A binder for this site has to cover exposed aliphatic and aromatic side chains while accommodating the charged groups beside them, so it must suit the surface in both shape and polarity. The target is a type II secretion system protein GspE N-terminal domain-containing protein from unclassified Candidatus Omnitrophota, or possibly one domain of it. The binder is a nanobody of 120 residues. All structures here are predictions, and each effect on binding is read from a computed interface score rather than measured.

Target sequence: MTLRCEMTVDEIDATPKKRLLGEILIDRERITRLQLNQALKIQKEKGGYIGEILIGFKFVDDRDIVAALVVQCNIPYIAIDRYEIDRNVLQLVPREVVCRHRVIPLDRVGDILSLVMLNPFDTFVKTHVRRHTHCKVAPFIATRREIETAIDRWYGLEPPENDSDAHL

Starting nanobody: EVQLVESGGGLVQPGGSLRLSCTTSTSIFRPSGMGWYRQAPGKQRELVASINPVESTYYADSMKGRFTISRDNARNTVFLEMNNLTTEDTAVYYCNARLRLTRSYAEDYWGQGTQVTVSS

Predicted structure:
């Protein structure tokens, strides 16, 4: 059974879209419905990305999430650390968006921007890119750690030493 | 069931050119790195060229400048353009789809192979 690539997972949203990632994982026999219901309850109470909540419960690992998205949604995984990213490409997505939404641009060819996304269904980022660059997003996935490492490498981040700096 | 279908092989004279094609299902092609390998009689299979989903390419050193790999995601097809062929290029050429699921783990799918013979 092939699920549509437009299934959406949001970090804060408790809508049926988040349940769709959970349904993929049930179909792949990686979690049970009881486990999904536990994770959805926490998501409703505290927010967050359902994939990370499931990992936090140790019901799945990041490989299970990536495999589900690759196999069922045809979204390619990419090993970001193998790429040198052109400065002109990095400038297409502001550092604030990159950090907040856990994305990193890889390459632009014509009007297509290849973008690694923690949540490949993040509509805010896709809309932002289209409005400001006139590019369509071609989504890729990687783990949270891989994305954060790439962000540190390419955007030269000053890690916040405390929460008072998060607003700046 | 996953099937990779190669075409474009055949007999060619030294100095000639061939274009190999390989197609597979969307569910395998789109998320995969695609590649061409070859195996001459009595030798081990060796990588010729590969192209990942971002269209970054790699070529074995002996193929640089003569061979070009490309992919058409709309047609789920990977191509190998082979120019200035010599008898040393005679081999069975295999299409590969590498479906990467983590940095350290990927699943490989192979075609049946297509014969390329370079002879005068």

Numbering runs sequentially along each chain, with no antibody scheme. At the start, the nanobody's P31 in CDR1 rests against target V70, N74 and P76. In CDR2, N52 hydrogen-bonds to target Y83, P53 meets target P76 and F140, and V54 touches target I78, Y83 and F140. CDR3 makes contact through L99, R100, L101 and R103. Each candidate is compared with the parent, meaning the best design so far, and every mutation is in the nanobody.

Q: What does P31Y do in CDR1?

A: It is predicted to weaken binding greatly. The proline lies against target V70, N74 and P76, whereas the tyrosine candidate has no reliable placement on the target. A large aromatic ring may fit poorly here, and the loop may also miss the backbone restraint of proline. The starting design remains the parent.

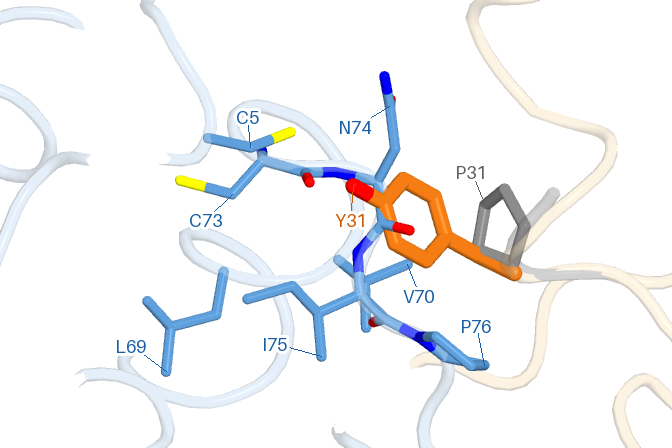
P31Y is laid onto the parent's pose, with the old side chain in gray, the new one in orange and target residues, including V70, N74 and P76, in blue. Only one of the repeated predictions is pictured each time, with dashes for its possible hydrogen bonds; the text goes by what most predictions agree on, which may be fewer bonds.

Q: How does V54W fare in CDR2?

A: Predicted affinity is far lower. Valine touches target I78, Y83 and F140, but with tryptophan the model finds no convincing complex. Both side chains are hydrophobic, which points to the bulk of the indole as the likely problem. The mutation is dropped.

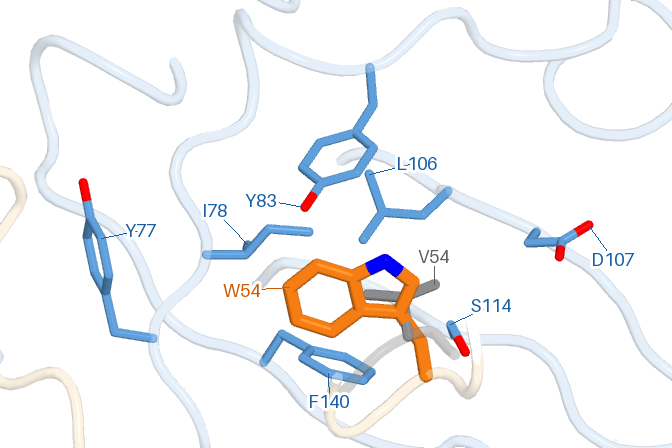
V54W is shown among target I78, Y83, L106 and F140.

Q: What follows from S56Q, farther along CDR2?

A: Predicted affinity is about the same. Serine makes no consistent contact, and the longer glutamine reaches target Y83. Meanwhile, the nanobody's N52 loses its hydrogen bond to that tyrosine and its V54 loses contact with target I78. The gain and the losses may cancel, and the parent is kept.

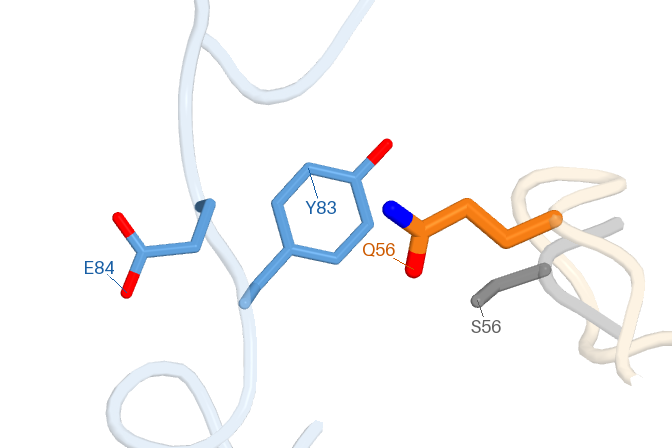
S56Q appears beside target Y83 and E84.

Q: What is the effect of L101Q in CDR3?

A: The candidate is much less likely to bind, by the model. Leucine covers A67 and V70 on a target helix, and no dependable pose emerges with glutamine. These nonpolar side chains probably offer an amide little in return for the water it would shed. Leucine stays.

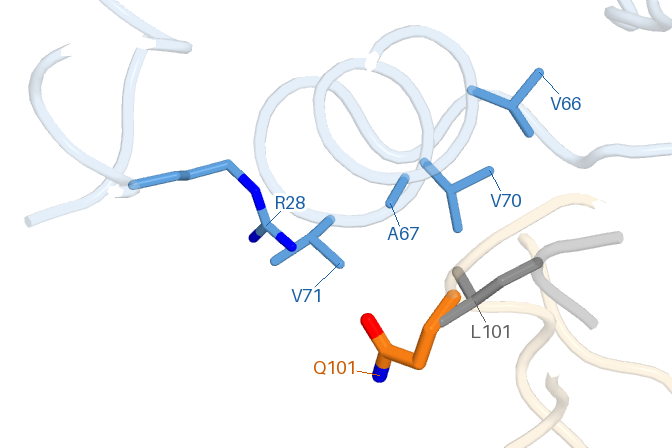
L101Q is overlaid on the parent's pose near target A67, V70 and V71.

Q: How does V54L compare with the parent?

A: It is predicted to strengthen binding. Leucine keeps the contacts that valine makes with target Y83 and F140, and trades target I78 for L106, which lies on a strand. One extra carbon plausibly lets the side chain reach farther across this hydrophobic patch without crowding it. The V54L candidate becomes the parent.

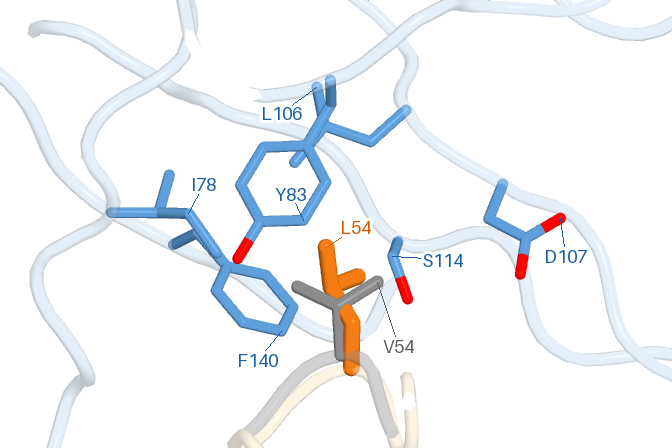
V54L is drawn with target I78, Y83, L106 and F140.

Q: What happens with L54E at the same position?

A: The mutation is computed to be highly unfavorable. Where leucine sits against target Y83, L106 and F140, glutamate leaves the nanobody without a trustworthy placement. Burying a carboxylate among these side chains would be costly, which is a likely explanation. The parent keeps L54.

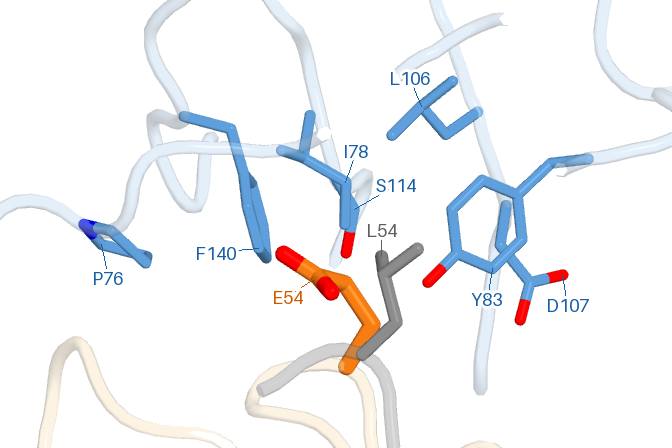
L54E is superimposed on the parent's pose beside target Y83, L106, D107 and F140.

Q: What does the model make of P31S in CDR1?

A: This candidate is far inferior by the score. Proline's contacts with target V70, N74 and P76 give way to a complex too uncertain to interpret. Serine is small, so crowding is an unlikely cause; the loss of the ring's nonpolar surface or its rigidity is more plausible. Proline is retained.

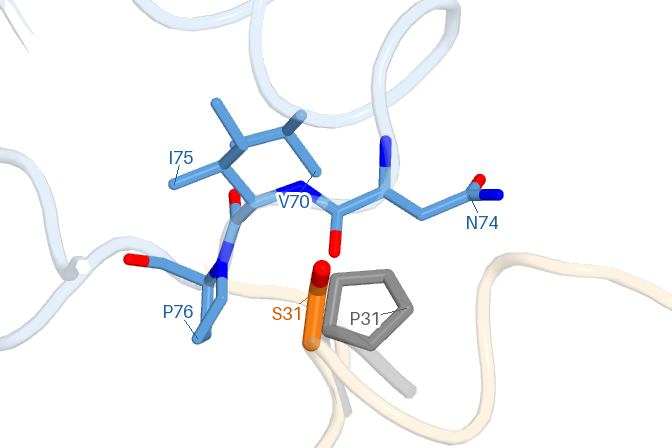
P31S is placed on the parent's pose next to target V70, N74, I75 and P76.

Q: How does L99R affect the design in CDR3?

A: Binding is predicted to weaken sharply. Leucine leans on target V70, and the arginine candidate cannot be positioned with confidence. A charged group presumably suits this nonpolar contact poorly, although this comparison cannot separate charge from length. The parent is unchanged.

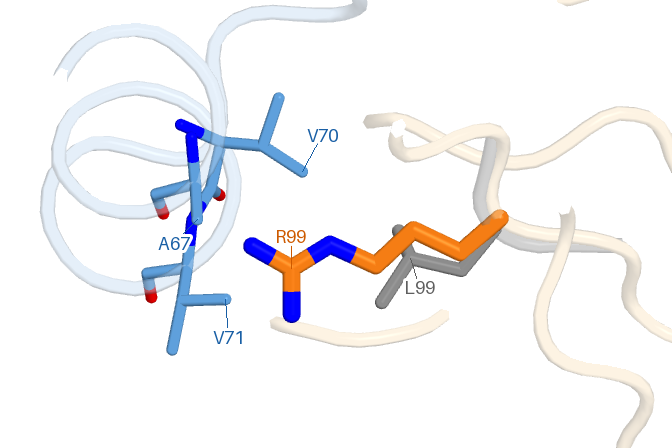
L99R is laid over the parent's pose near target A67, V70 and V71.

Q: What comes of P31L in CDR1?

A: Predicted affinity is much lower. Leucine preserves the contacts with target V70, N74 and P76 and adds target I75, but the nanobody's L99 comes away from target V70. The larger side chain may disturb how CDR1 and CDR3 share that valine. Touching more of the target locally need not improve the whole interface, and the mutation is set aside.

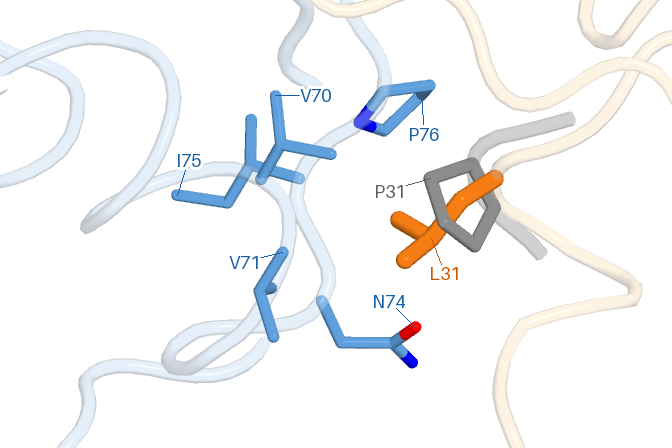
P31L is shown against target V70, N74, I75 and P76.

Q: Where does P31R stand against the parent?

A: By the model, it is far less likely to bind. No credible pose replaces the one in which proline meets target V70, N74 and P76. Arginine is long, flexible and charged, and any of these traits could be at odds with a spot occupied by a compact ring. P31 stays.

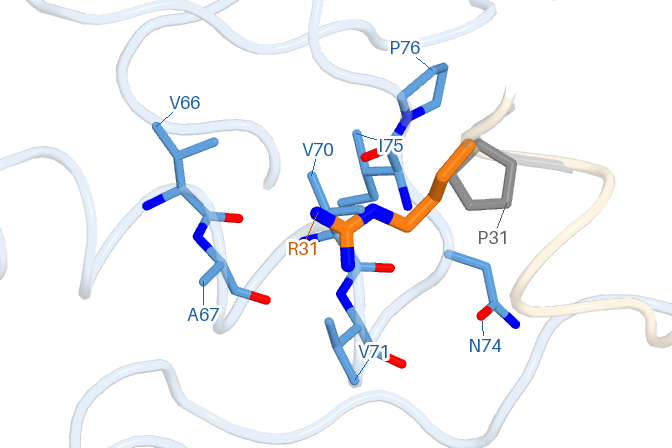
P31R is overlaid on the parent's pose among target V70, V71, N74 and P76.

Q: What does L54R do in CDR2?

A: It is computed to be strongly unfavorable. Leucine's fit against target Y83, L106 and F140 has no counterpart, because the arginine candidate yields no well-defined complex. Since glutamate fares similarly, the patch appears to disfavor charge of either sign. Leucine is kept.

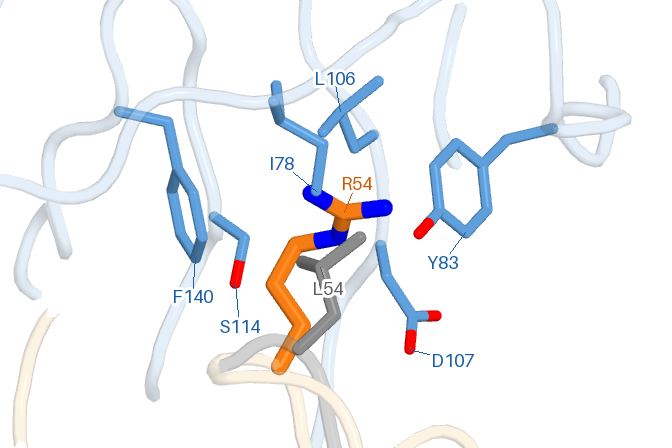
L54R is set onto the parent's pose beside target Y83, L106, D107 and F140.

Q: How does the aromatic substitution L54F turn out?

A: Predicted affinity is lower. Phenylalanine holds on to target Y83, L106 and F140 and adds target I78 and D107, while the nanobody's R103 gains a backbone hydrogen bond to target R82. These added contacts do not explain the decline. The ring may be somewhat too large or rigid, in keeping with the tryptophan result. The parent stands.

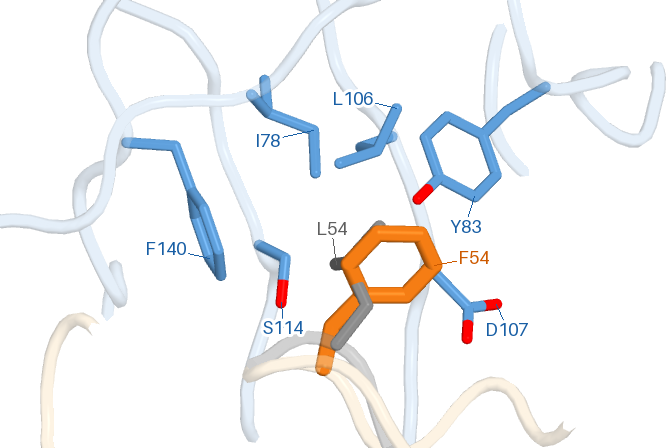
L54F appears with target I78, Y83, L106, D107 and F140.

Q: What is the result of L101I in CDR3?

A: The candidate is inferior by the score. Isoleucine still touches target A67 but shifts from target V70 to V71. Elsewhere, the nanobody's P31 parts from target V70, and its R103 loses a backbone hydrogen bond to target Y77. Moving the branch closer to the backbone seems to alter how the nanobody sits, even at equal size. The mutation is not carried forward.

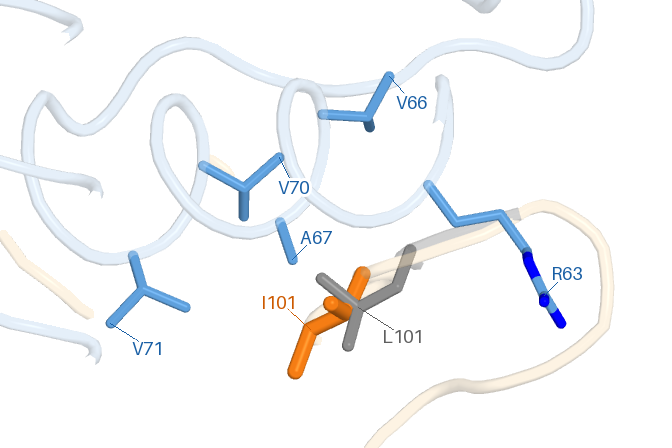
L101I is drawn alongside target V66, A67, V70 and V71.

Q: And how does L101S fare?

A: It is predicted to weaken binding. Serine stays in contact with target A67 but no longer reaches target V70, so reduced hydrophobic coverage is the probable cost. The penalty is milder than with glutamine, perhaps because a small polar group is easier to accommodate. L101 remains.

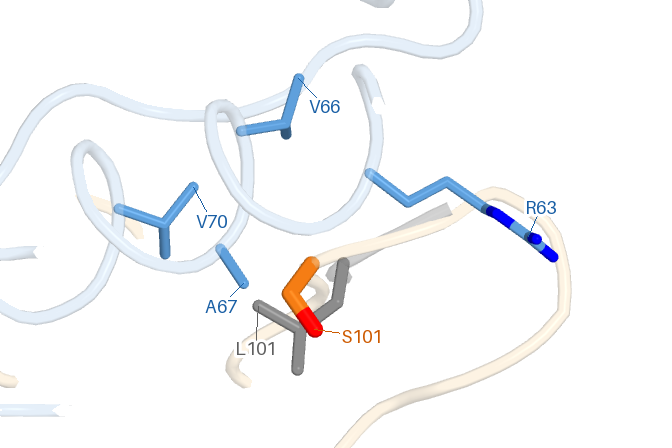
L101S is shown near target R63, V66, A67 and V70.

Q: What happens when the mutation is L101W?

A: The nanobody becomes much less likely to bind, by the model. Leucine fits against target A67 and V70, whereas the tryptophan candidate finds no settled position. The space beside this helix is probably too limited for a fused ring system. The parent carries on unchanged.

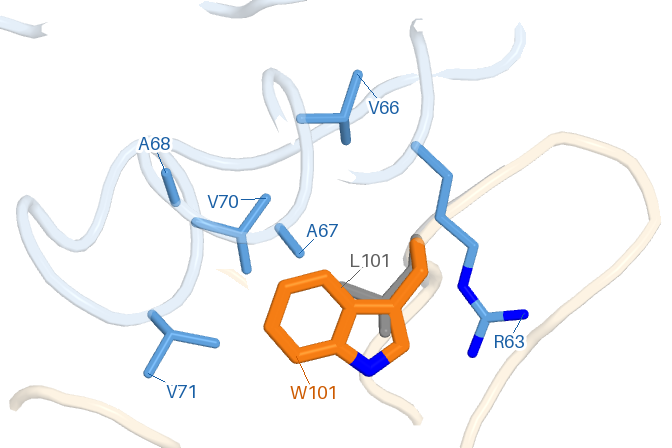
L101W is superimposed on the parent's pose by target V66, A67, V70 and V71.

Q: What effect does P31T have in CDR1?

A: It is computed to be unfavorable. Threonine keeps target V70, N74 and P76 in reach and adds target I75, and the nanobody's Y58 picks up target H167. The contacts alone do not account for the outcome. Threonine costs less than the other replacements here, but it too may lack the particular shape or backbone restraint of proline, which is retained.

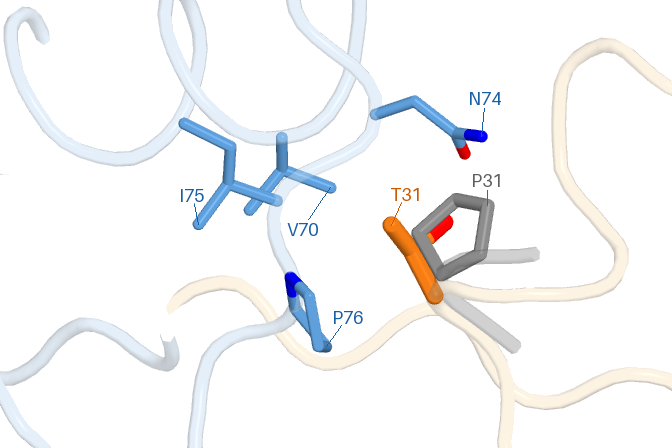
P31T is pictured with target V70, N74, I75 and P76.

Q: How does R103H in CDR3 compare with the parent?

A: The two are about level by the score. Histidine preserves the backbone hydrogen bond to target Y77 and replaces the salt bridge to target D81 with a hydrogen bond. The close approach of like charges at target R82 disappears, but so does a contact that the parent's T102 makes with target R63. Reduced repulsion may offset these losses. The parent keeps R103.

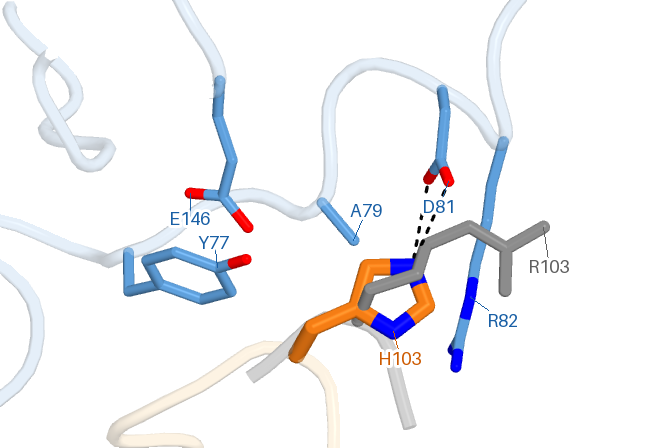
R103H is shown beside target Y77, D81 and R82.

Q: What does T102Y do at the neighboring position?

A: Predicted affinity is higher. Threonine and tyrosine both lie against target R63, so no new partner explains the gain. An aromatic ring can offer an arginine a broader surface and a cation–π interaction, though that is only an inference here. The mutation is kept.

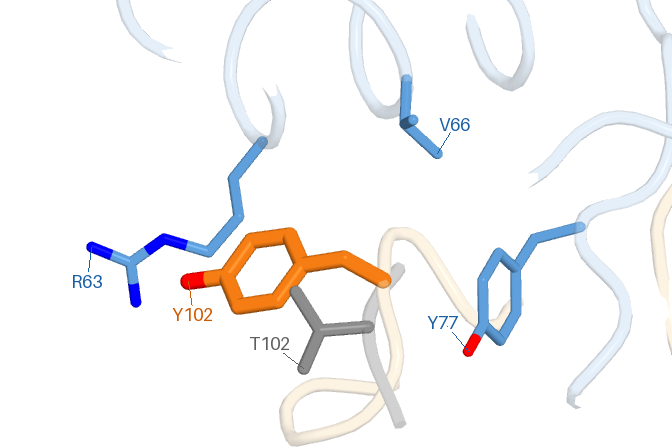
T102Y is drawn with target R63, V66 and Y77.

The best design overall is V54L/T102Y. It is far superior to the starting nanobody by the score, and its interface is predicted with moderate confidence.

Final nanobody: EVQLVESGGGLVQPGGSLRLSCTTSTSIFRPSGMGWYRQAPGKQRELVASINPLESTYYADSMKGRFTISRDNARNTVFLEMNNLTTEDTAVYYCNARLRLYRSYAEDYWGQGTQVTVSS

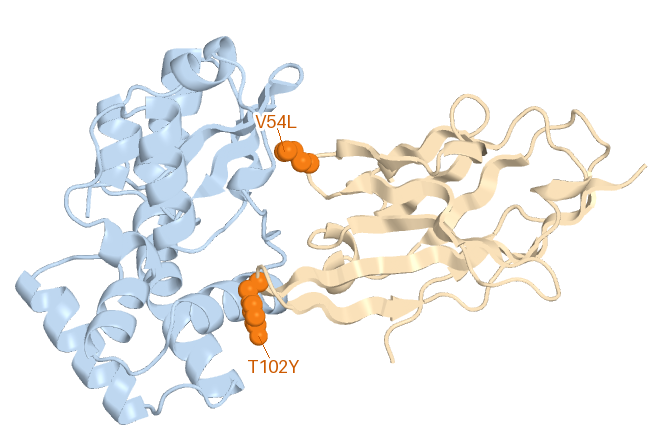
The whole final complex is shown with the target in pale blue, the nanobody in pale orange and the side chains changed by V54L/T102Y as orange spheres.

The predictions favor a binder that covers the nonpolar parts of this site with closely fitted side chains. In CDR2, position 54 does best with a medium aliphatic residue, leucine, which in the final complex meets target I78, Y83, L106 and F140. Beside it, the nanobody's P53 rests on target P76 and F140 and its N52 hydrogen-bonds to target Y83, though neither is tested by mutation. In CDR1, proline at 31, against target N74 and P76, is preferred to every replacement tried.

In CDR3, the predictions favor leucines at 99 and 101 over the target helix bearing A67, V70 and V71, and tyrosine at 102 against target R63. At 103, arginine and histidine serve about equally as polar partners for target D81. By the model, the things to avoid are replacing the nanobody's P31, placing charge at 54 or arginine at 99, putting an aromatic ring at 54, and using a polar, β-branched or very bulky side chain at 101.